Q: An arginine sits on a strand of the target, a GIY-YIG domain-containing protein from Bacteroidota. What does a binder need to suit the surface around it?

The target sequence is MRKTQELLAELEKYENKGRFQFRINDVLSLVCNIPIRKDYSGLYAFYSENKELVYVGISGREGSEGNIIHRKDGLRGRFLTGKQFGQRRSISLPIQMKLDGISTLEIHWFVTCGDNAKDIPRPIEKAIIEMFKLENNGKRPKWNKRD

The starting design, a 90-residue minibinder, is MTDDEIEDLLDGAYDELDDDPSVTAAERRLAYRYLRREGRSLLRELRRNGGSADPRSSRRSRRVTRAQEREAARQALRRARASRSSSSSR

Predicted structure:
Amino acid sequence: MRKTQELLAELEKYENKGRFQFRINDVLSLVCNIPIRKDYSGLYAFYSENKELVYVGISGREGSEGNIIHRKDGLRGRFLTGKQFGQRRSISLPIQMKLDGISTLEIHWFVTCGDNAKDIPRPIEKAIIEMFKLENNGKRPKWNKRD
Amino acid sequence: MTDDEIEDLLDGAYDELDDDPSVTAAERRLAYRYLRREGRSLLRELRRNGGSADPRSSRRSRRVTRAQEREAARQALRRARASRSSSSSR
Repeated sequence: MRKTQELLAELEKYENKGRFQFRINDVLSLVCNIPIRKDYSGLYAFYSENKELVYVGISGREGSEGNIIHRKDGLRGRFLTGKQFGQRRSISLPIQMKLDGISTLEIHWFVTCGDNAKDIPRPIEKAIIEMFKLENNGKRPKWNKRD
Repeated sequence: MTDDEIEDLLDGAYDELDDDPSVTAAERRLAYRYLRREGRSLLRELRRNGGSADPRSSRRSRRVTRAQEREAARQALRRARASRSSSSSR
């Protein structure tokens, strides 16, 4: 098993987690099953039909005292209203999926900080991206490009 | 613009520090501390002075965003490096 896949499999330890599919013609907010909780922070990972990891993102940030700072409307709010590719995801994802020949995303999400979970999501995201780079000739997941 | 947009810029500034191979672990830790304390204020100022996203152009909007993220990371790193120089004597 690749070490990136081992890191992703470790996320299954979180009690609050789920997955859903997003197709180009879906309404993102209607298919998204991330709970409406302002006190949830965590991580989401996008996979193509081919089970390829194409993106890792987070909601929630470490504050100046080492505490969690939740985004407005938590993990769900950040996922639905966050910008990717210069636009809100509801607009940009179908466009980018068409450009990249992806018909369906499988989206996995994990509450890493909320209820009994106390993990700041940023270090987890970084570990996944760094391991992916090690296994893919220094390249980030396709949608985690920085240019 | 919105507080959510400032948080996105802050995320990007953290990414810039993480991706810079010239930054040591100690420098990164100090730069993180600066960003946790001052990053939002800095990014609001950079946003105010540096301009806003062009709603008609995704490419131009991304370029402006990247520049603000890089500048915030640069300033945090400069503060971290200055702090290390001062703290080397007790």

A: We can follow that one design at a time, comparing each with the working design, the best so far. All structures and binding effects here are computed, not measured.

Q: What does E7Q/Y14W do in the binder's first helix?

A: It ranks lower than the start. It removes a negative charge and enlarges an aromatic ring, but neither design has a reliable placement on the target, so contacts cannot explain the drop.

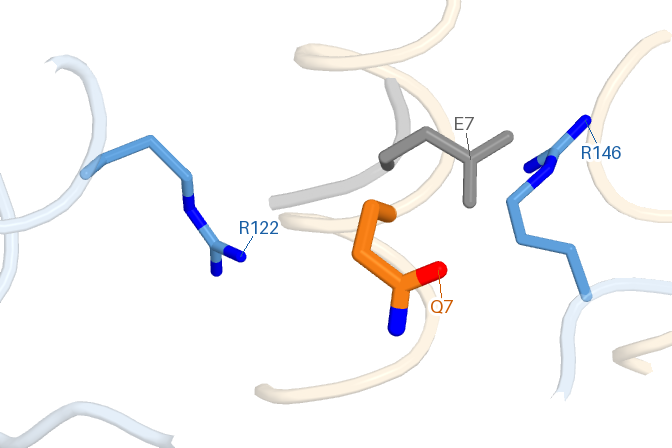
E7Q is shown near target R122 and R146, with the old side chain gray, the new one orange and target residues blue. Throughout, dashed lines are the polar contacts of just the one model drawn; the text follows the consensus of the predictions, so the two can differ.

Q: And E69R, in the binder's third helix?

A: That is predicted to be deleterious. An acid becomes a base, and the pose remains too uncertain to suggest a reason.

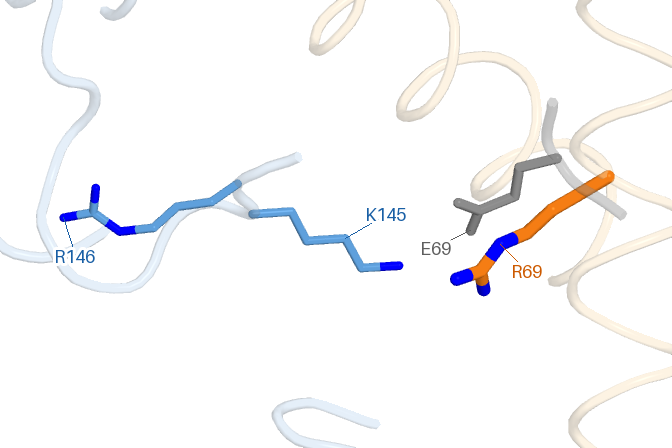
E69R is shown with target K145 and R146.

Q: What about E7Q alone?

A: It comes out behind in the prediction. Trading this binder acid for an amide is thus unfavorable even without Y14W, though there is still no dependable pose.

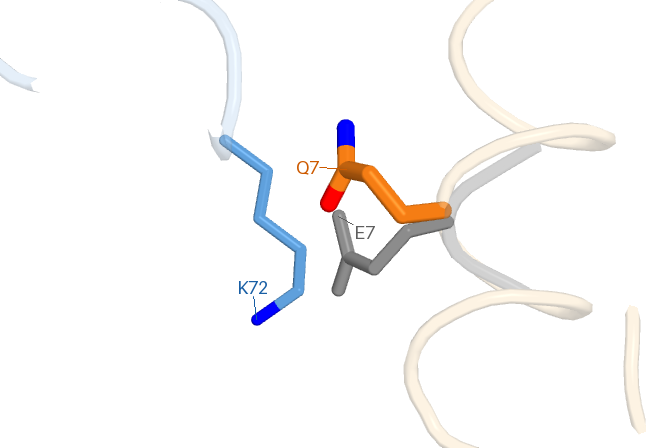
E7Q is shown with target K72.

Q: How does L10V/D11V fare?

A: It is predicted to bind worse. Valine favors helices less than leucine does, and the first helix also loses an acid. Either might matter, but the binder's placement is unresolved.

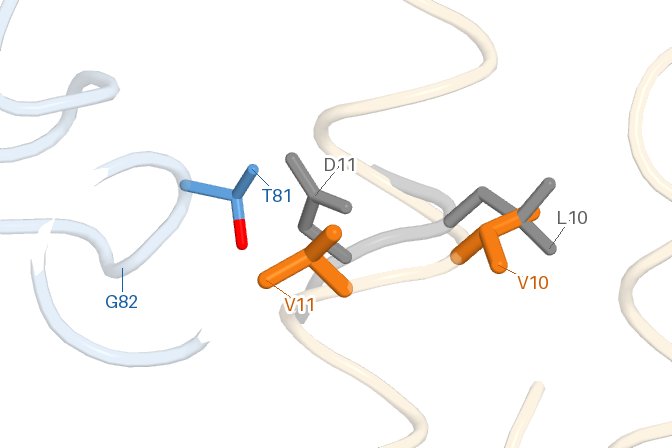
L10V and D11V are shown with target T81 and G82.

Q: What happens with D15Y/R66S?

A: This design ranks lower. The binder gives up a first-helix acid and a third-helix base, with no trustworthy contacts to tell their effects apart.

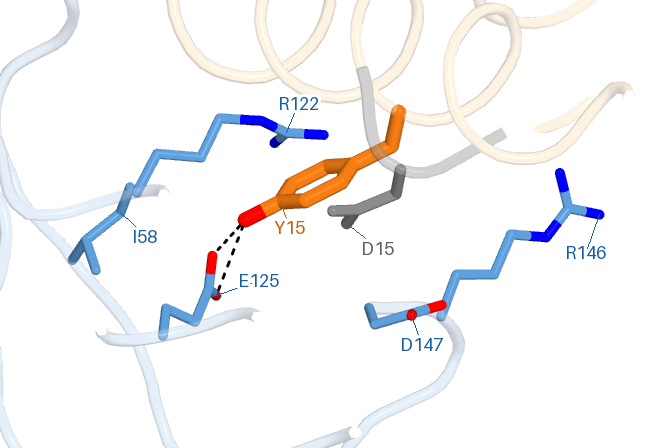
D15Y is shown with target I58, R122, E125, R146 and D147.

Q: And R36Q, in the binder's second helix?

A: It is predicted to be neutral. Removing the positive charge leaves the pose unsettled, and the start remains the working design.

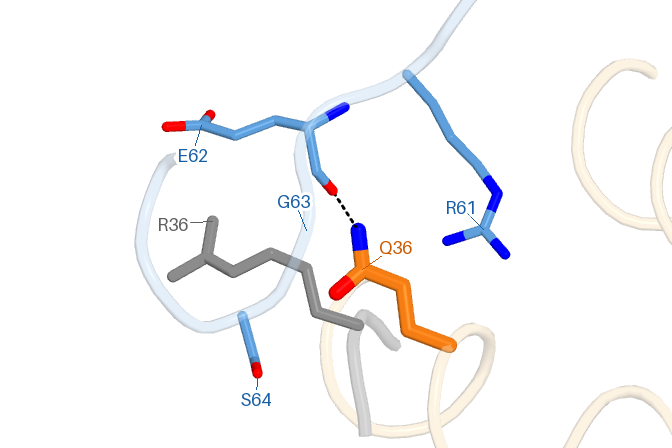
R36Q is shown with target R61, E62, G63 and S64.

Q: What does E7D/R62K do?

A: It is predicted to boost binding and becomes the working design. A credible pose now appears: binder D7 forms a salt bridge with target R61 and rests against target R71, while binder K62, in the third helix, only grazes target D147. An acid suits those arginines, but the changes come together, so neither earns the credit alone.

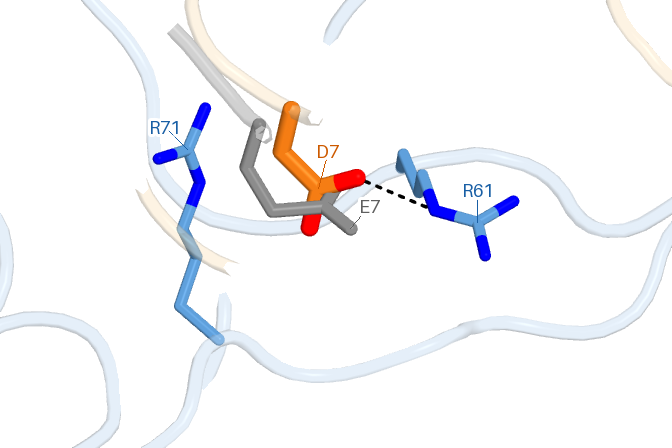
E7D is shown with target R61 and R71.

Q: From there, what about D7E/Y14V?

A: It ranks lower. Binder E7 keeps the bridge to target R61, binder V14 lies against target R122 as the tyrosine does, and binder L10 gains contact with R61. These contacts do not explain the decline.

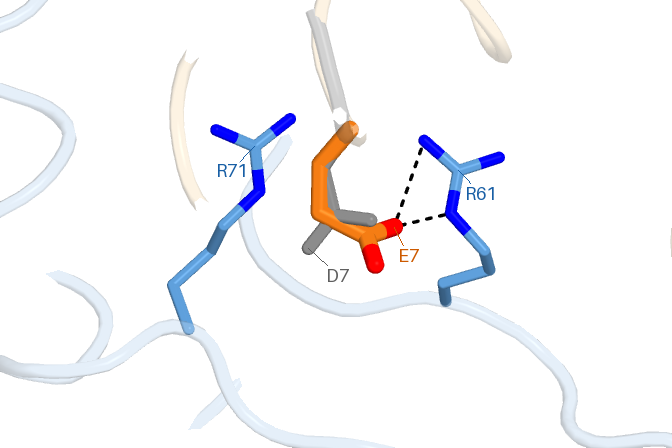
D7E is shown with target R61 and R71.

Q: And D15L/D19Q, farther along the first helix?

A: The pair is predicted to diminish binding greatly. In the working design, binder D15 forms salt bridges with target R122 and R146, and binder D19 with target R140 and R146. Neither replacement is charged, and the pose becomes unreliable, suggesting that at least one of these acids helps hold the helix on this basic patch.

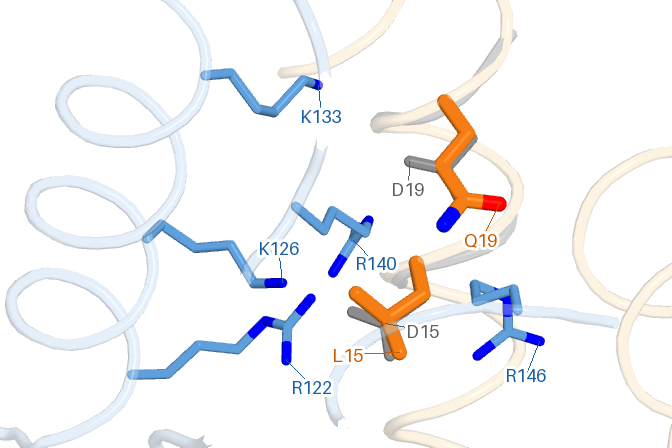
D15L and D19Q are shown with target R122, K126, K133, R140 and R146.

Q: How does D7E/R36E compare?

A: It comes out ahead in the prediction, and both changes are carried forward. Binder E7 keeps the partners of D7. Binder R36 had a salt bridge with target E62, whereas E36 hydrogen-bonds to target S64, including its backbone, and nestles against S64 and I69. A carboxylate is a good acceptor for such bonds.

The pose also shifts. Binder L10 and Y14 now meet target R61, and binder D11 pairs with its charge. In exchange, binder Y14 leaves target R122, binder D15 stops leaning on target R146, and binder D4 loses its backbone hydrogen bond to target R71. The gain may reflect this whole rearrangement.

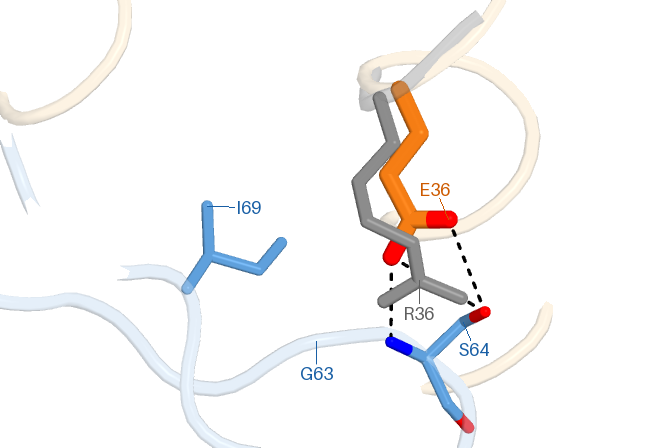
R36E is shown with target G63, S64 and I69.

Q: What is the effect of D8Q/E36L?

A: It is predicted to bind far worse. Binder D8 had salt bridges with target R71 and R78, which glutamine cannot form, and leucine's side chain cannot hydrogen-bond to target S64 as binder E36 does. Either loss could be why no convincing pose remains.

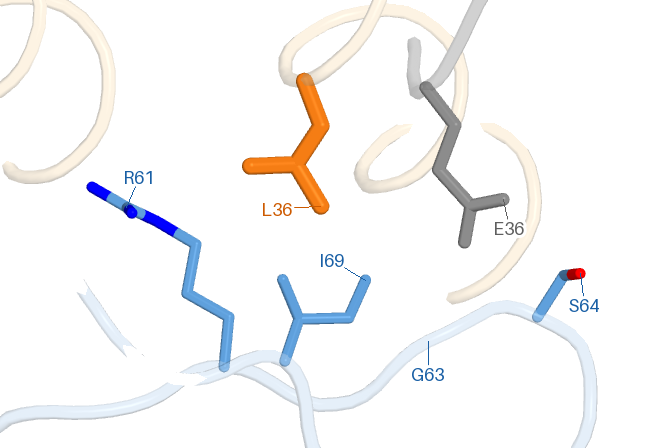
E36L is shown with target R61, G63, S64 and I69.

Q: And R33L/R70E?

A: That ranks far lower, and its placement is uncertain. Binder R33, in the second helix, had paired with target E65, while binder R70, in the third, had no consistent partner. Losing the salt bridge is a plausible cause, although the charge reversal may contribute.

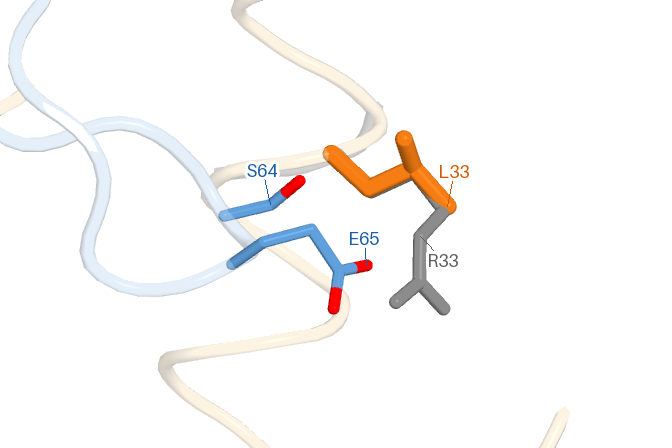
R33L is shown with target S64 and E65.

Q: What about R29N/R66E?

A: It is predicted to be strongly deleterious. Binder R29 only brushes target S64 in the working design, as binder R66 does target D147, yet the pose is no longer dependable once they change. Such light contacts explain little, though an acid near D147 might be repelled.

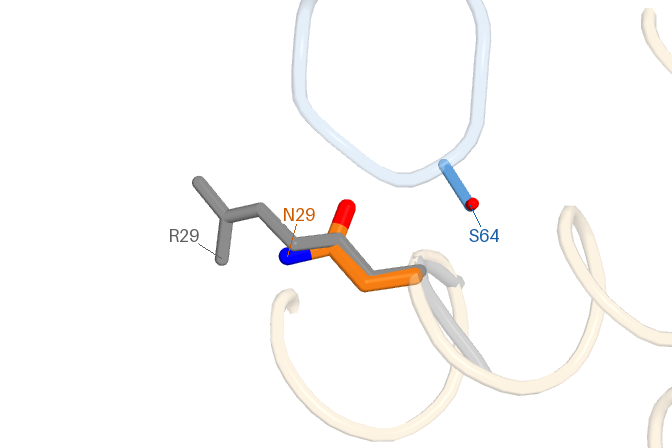
R29N is shown with target S64.

Q: How does L10D fare?

A: It comes out behind in the prediction. Binder L10 lies against target R61, but D10 sits elsewhere in a different pose, touching target K83 and Q84, bridging to K145 and hydrogen-bonding to the backbone of F85 and G86. Although R61 is positive, this position seems better served by nonpolar contact with its long side chain.

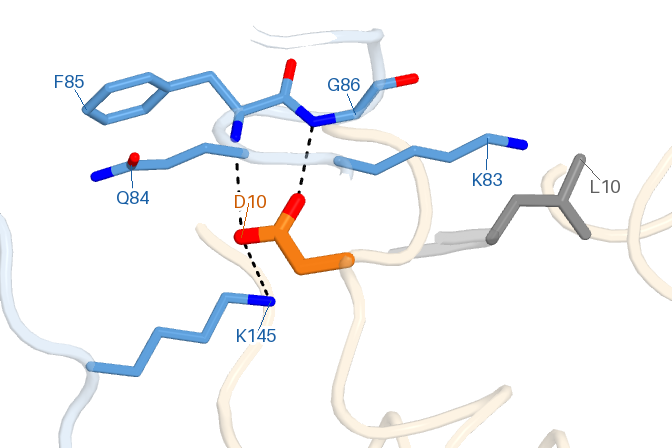
L10D is shown with target K83, Q84, F85, G86 and K145.

Q: And Y14V by itself?

A: It is predicted to bind far better and joins the working design. Binder V14 rests on target R61, just as the tyrosine did. Elsewhere, binder D4 regains its backbone hydrogen bond to target R71, and binder R29 and Y32 settle against target S64 and E62, respectively. The smaller side chain may let both helices seat more closely.

That benefit appears to depend on context, since D7E/Y14V ranked lower earlier, with the valine on target R122. That design differs from this one only in having R36 instead of E36, so the glutamate is clearly favored when V14 is present.

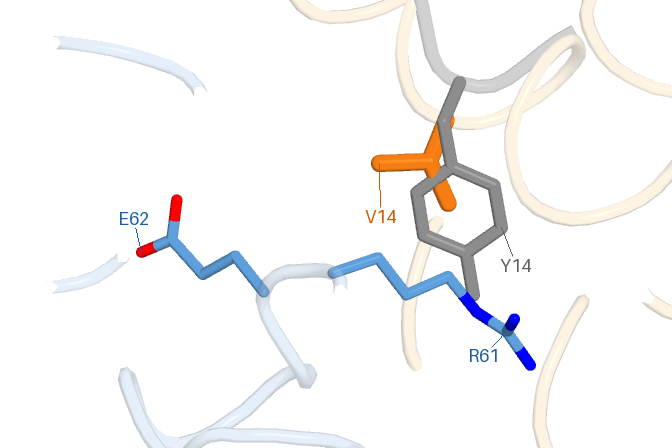
Y14V is shown with target R61 and E62.

Q: What does R70A do?

A: It is predicted to be neutral and is not kept. Neither arginine nor alanine at this binder position contacts the target consistently. The arginine seems dispensable, which points toward R33L in the earlier R33L/R70E result without ruling out harm from a glutamate here.

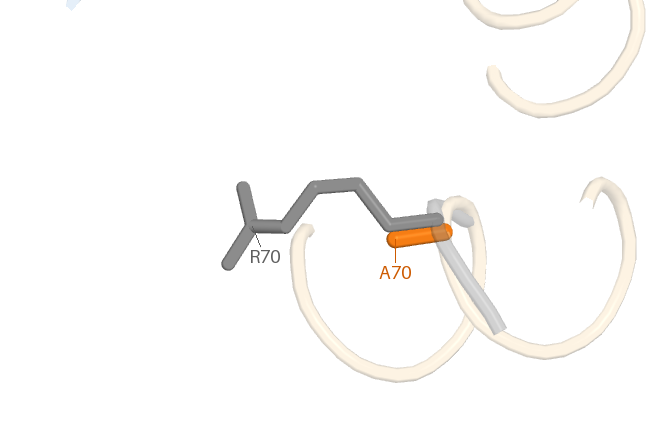
R70A is shown with no target residue close enough to draw.

Q: Which design is best overall?

A: The one carrying Y14V/R36E/R62K, with position 7 back at its original glutamate. It ranks far higher than the start and has a confidently predicted interface.

Its sequence is MTDDEIEDLLDGAVDELDDDPSVTAAERRLAYRYLEREGRSLLRELRRNGGSADPRSSRRSKRVTRAQEREAARQALRRARASRSSSSSR

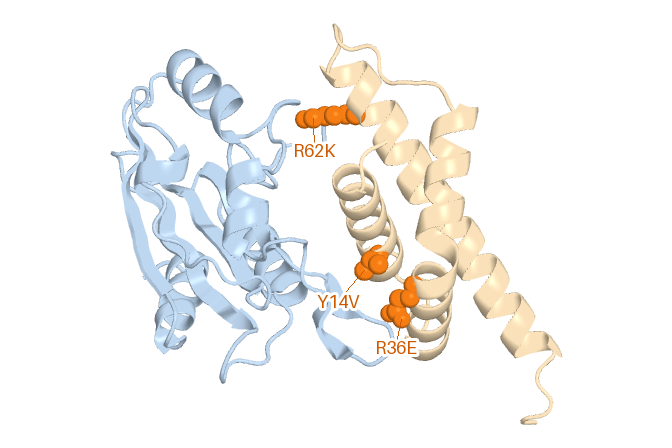
The whole final complex is shown with the target pale blue, the binder pale orange and side chains that differ from the start as orange spheres.

Q: So what does this target want from a binder?

A: The predictions favor an acidic first helix facing the target's basic residues. Binder E7 and D11 pair with target R61; binder D4, D8 and D11 with target R71; binder D8 also with target R78; and binder E5 with target K83. Farther along, binder D15, D18 and D19 meet target R122, with D18 and D19 also reaching K126. Among these acids, nonpolar side chains are favored against target R61: leucine at binder position 10 and, alongside E36, a compact valine at 14.

On the second helix, they favor a hydrogen-bond-accepting glutamate at 36 for target S64, with binder R29 and Y32 lying along the target's E62 to S64 stretch. On the third, binder R66 pairs with target D147, while position 70 tolerates alanine.

The predictions argue against aspartate at binder position 10. They also disfavor stripping the acids from 8 and 36 or from 15 and 19, and replacing the arginines at 29, 33 and 66, though that evidence comes from paired changes and does not single out any one residue.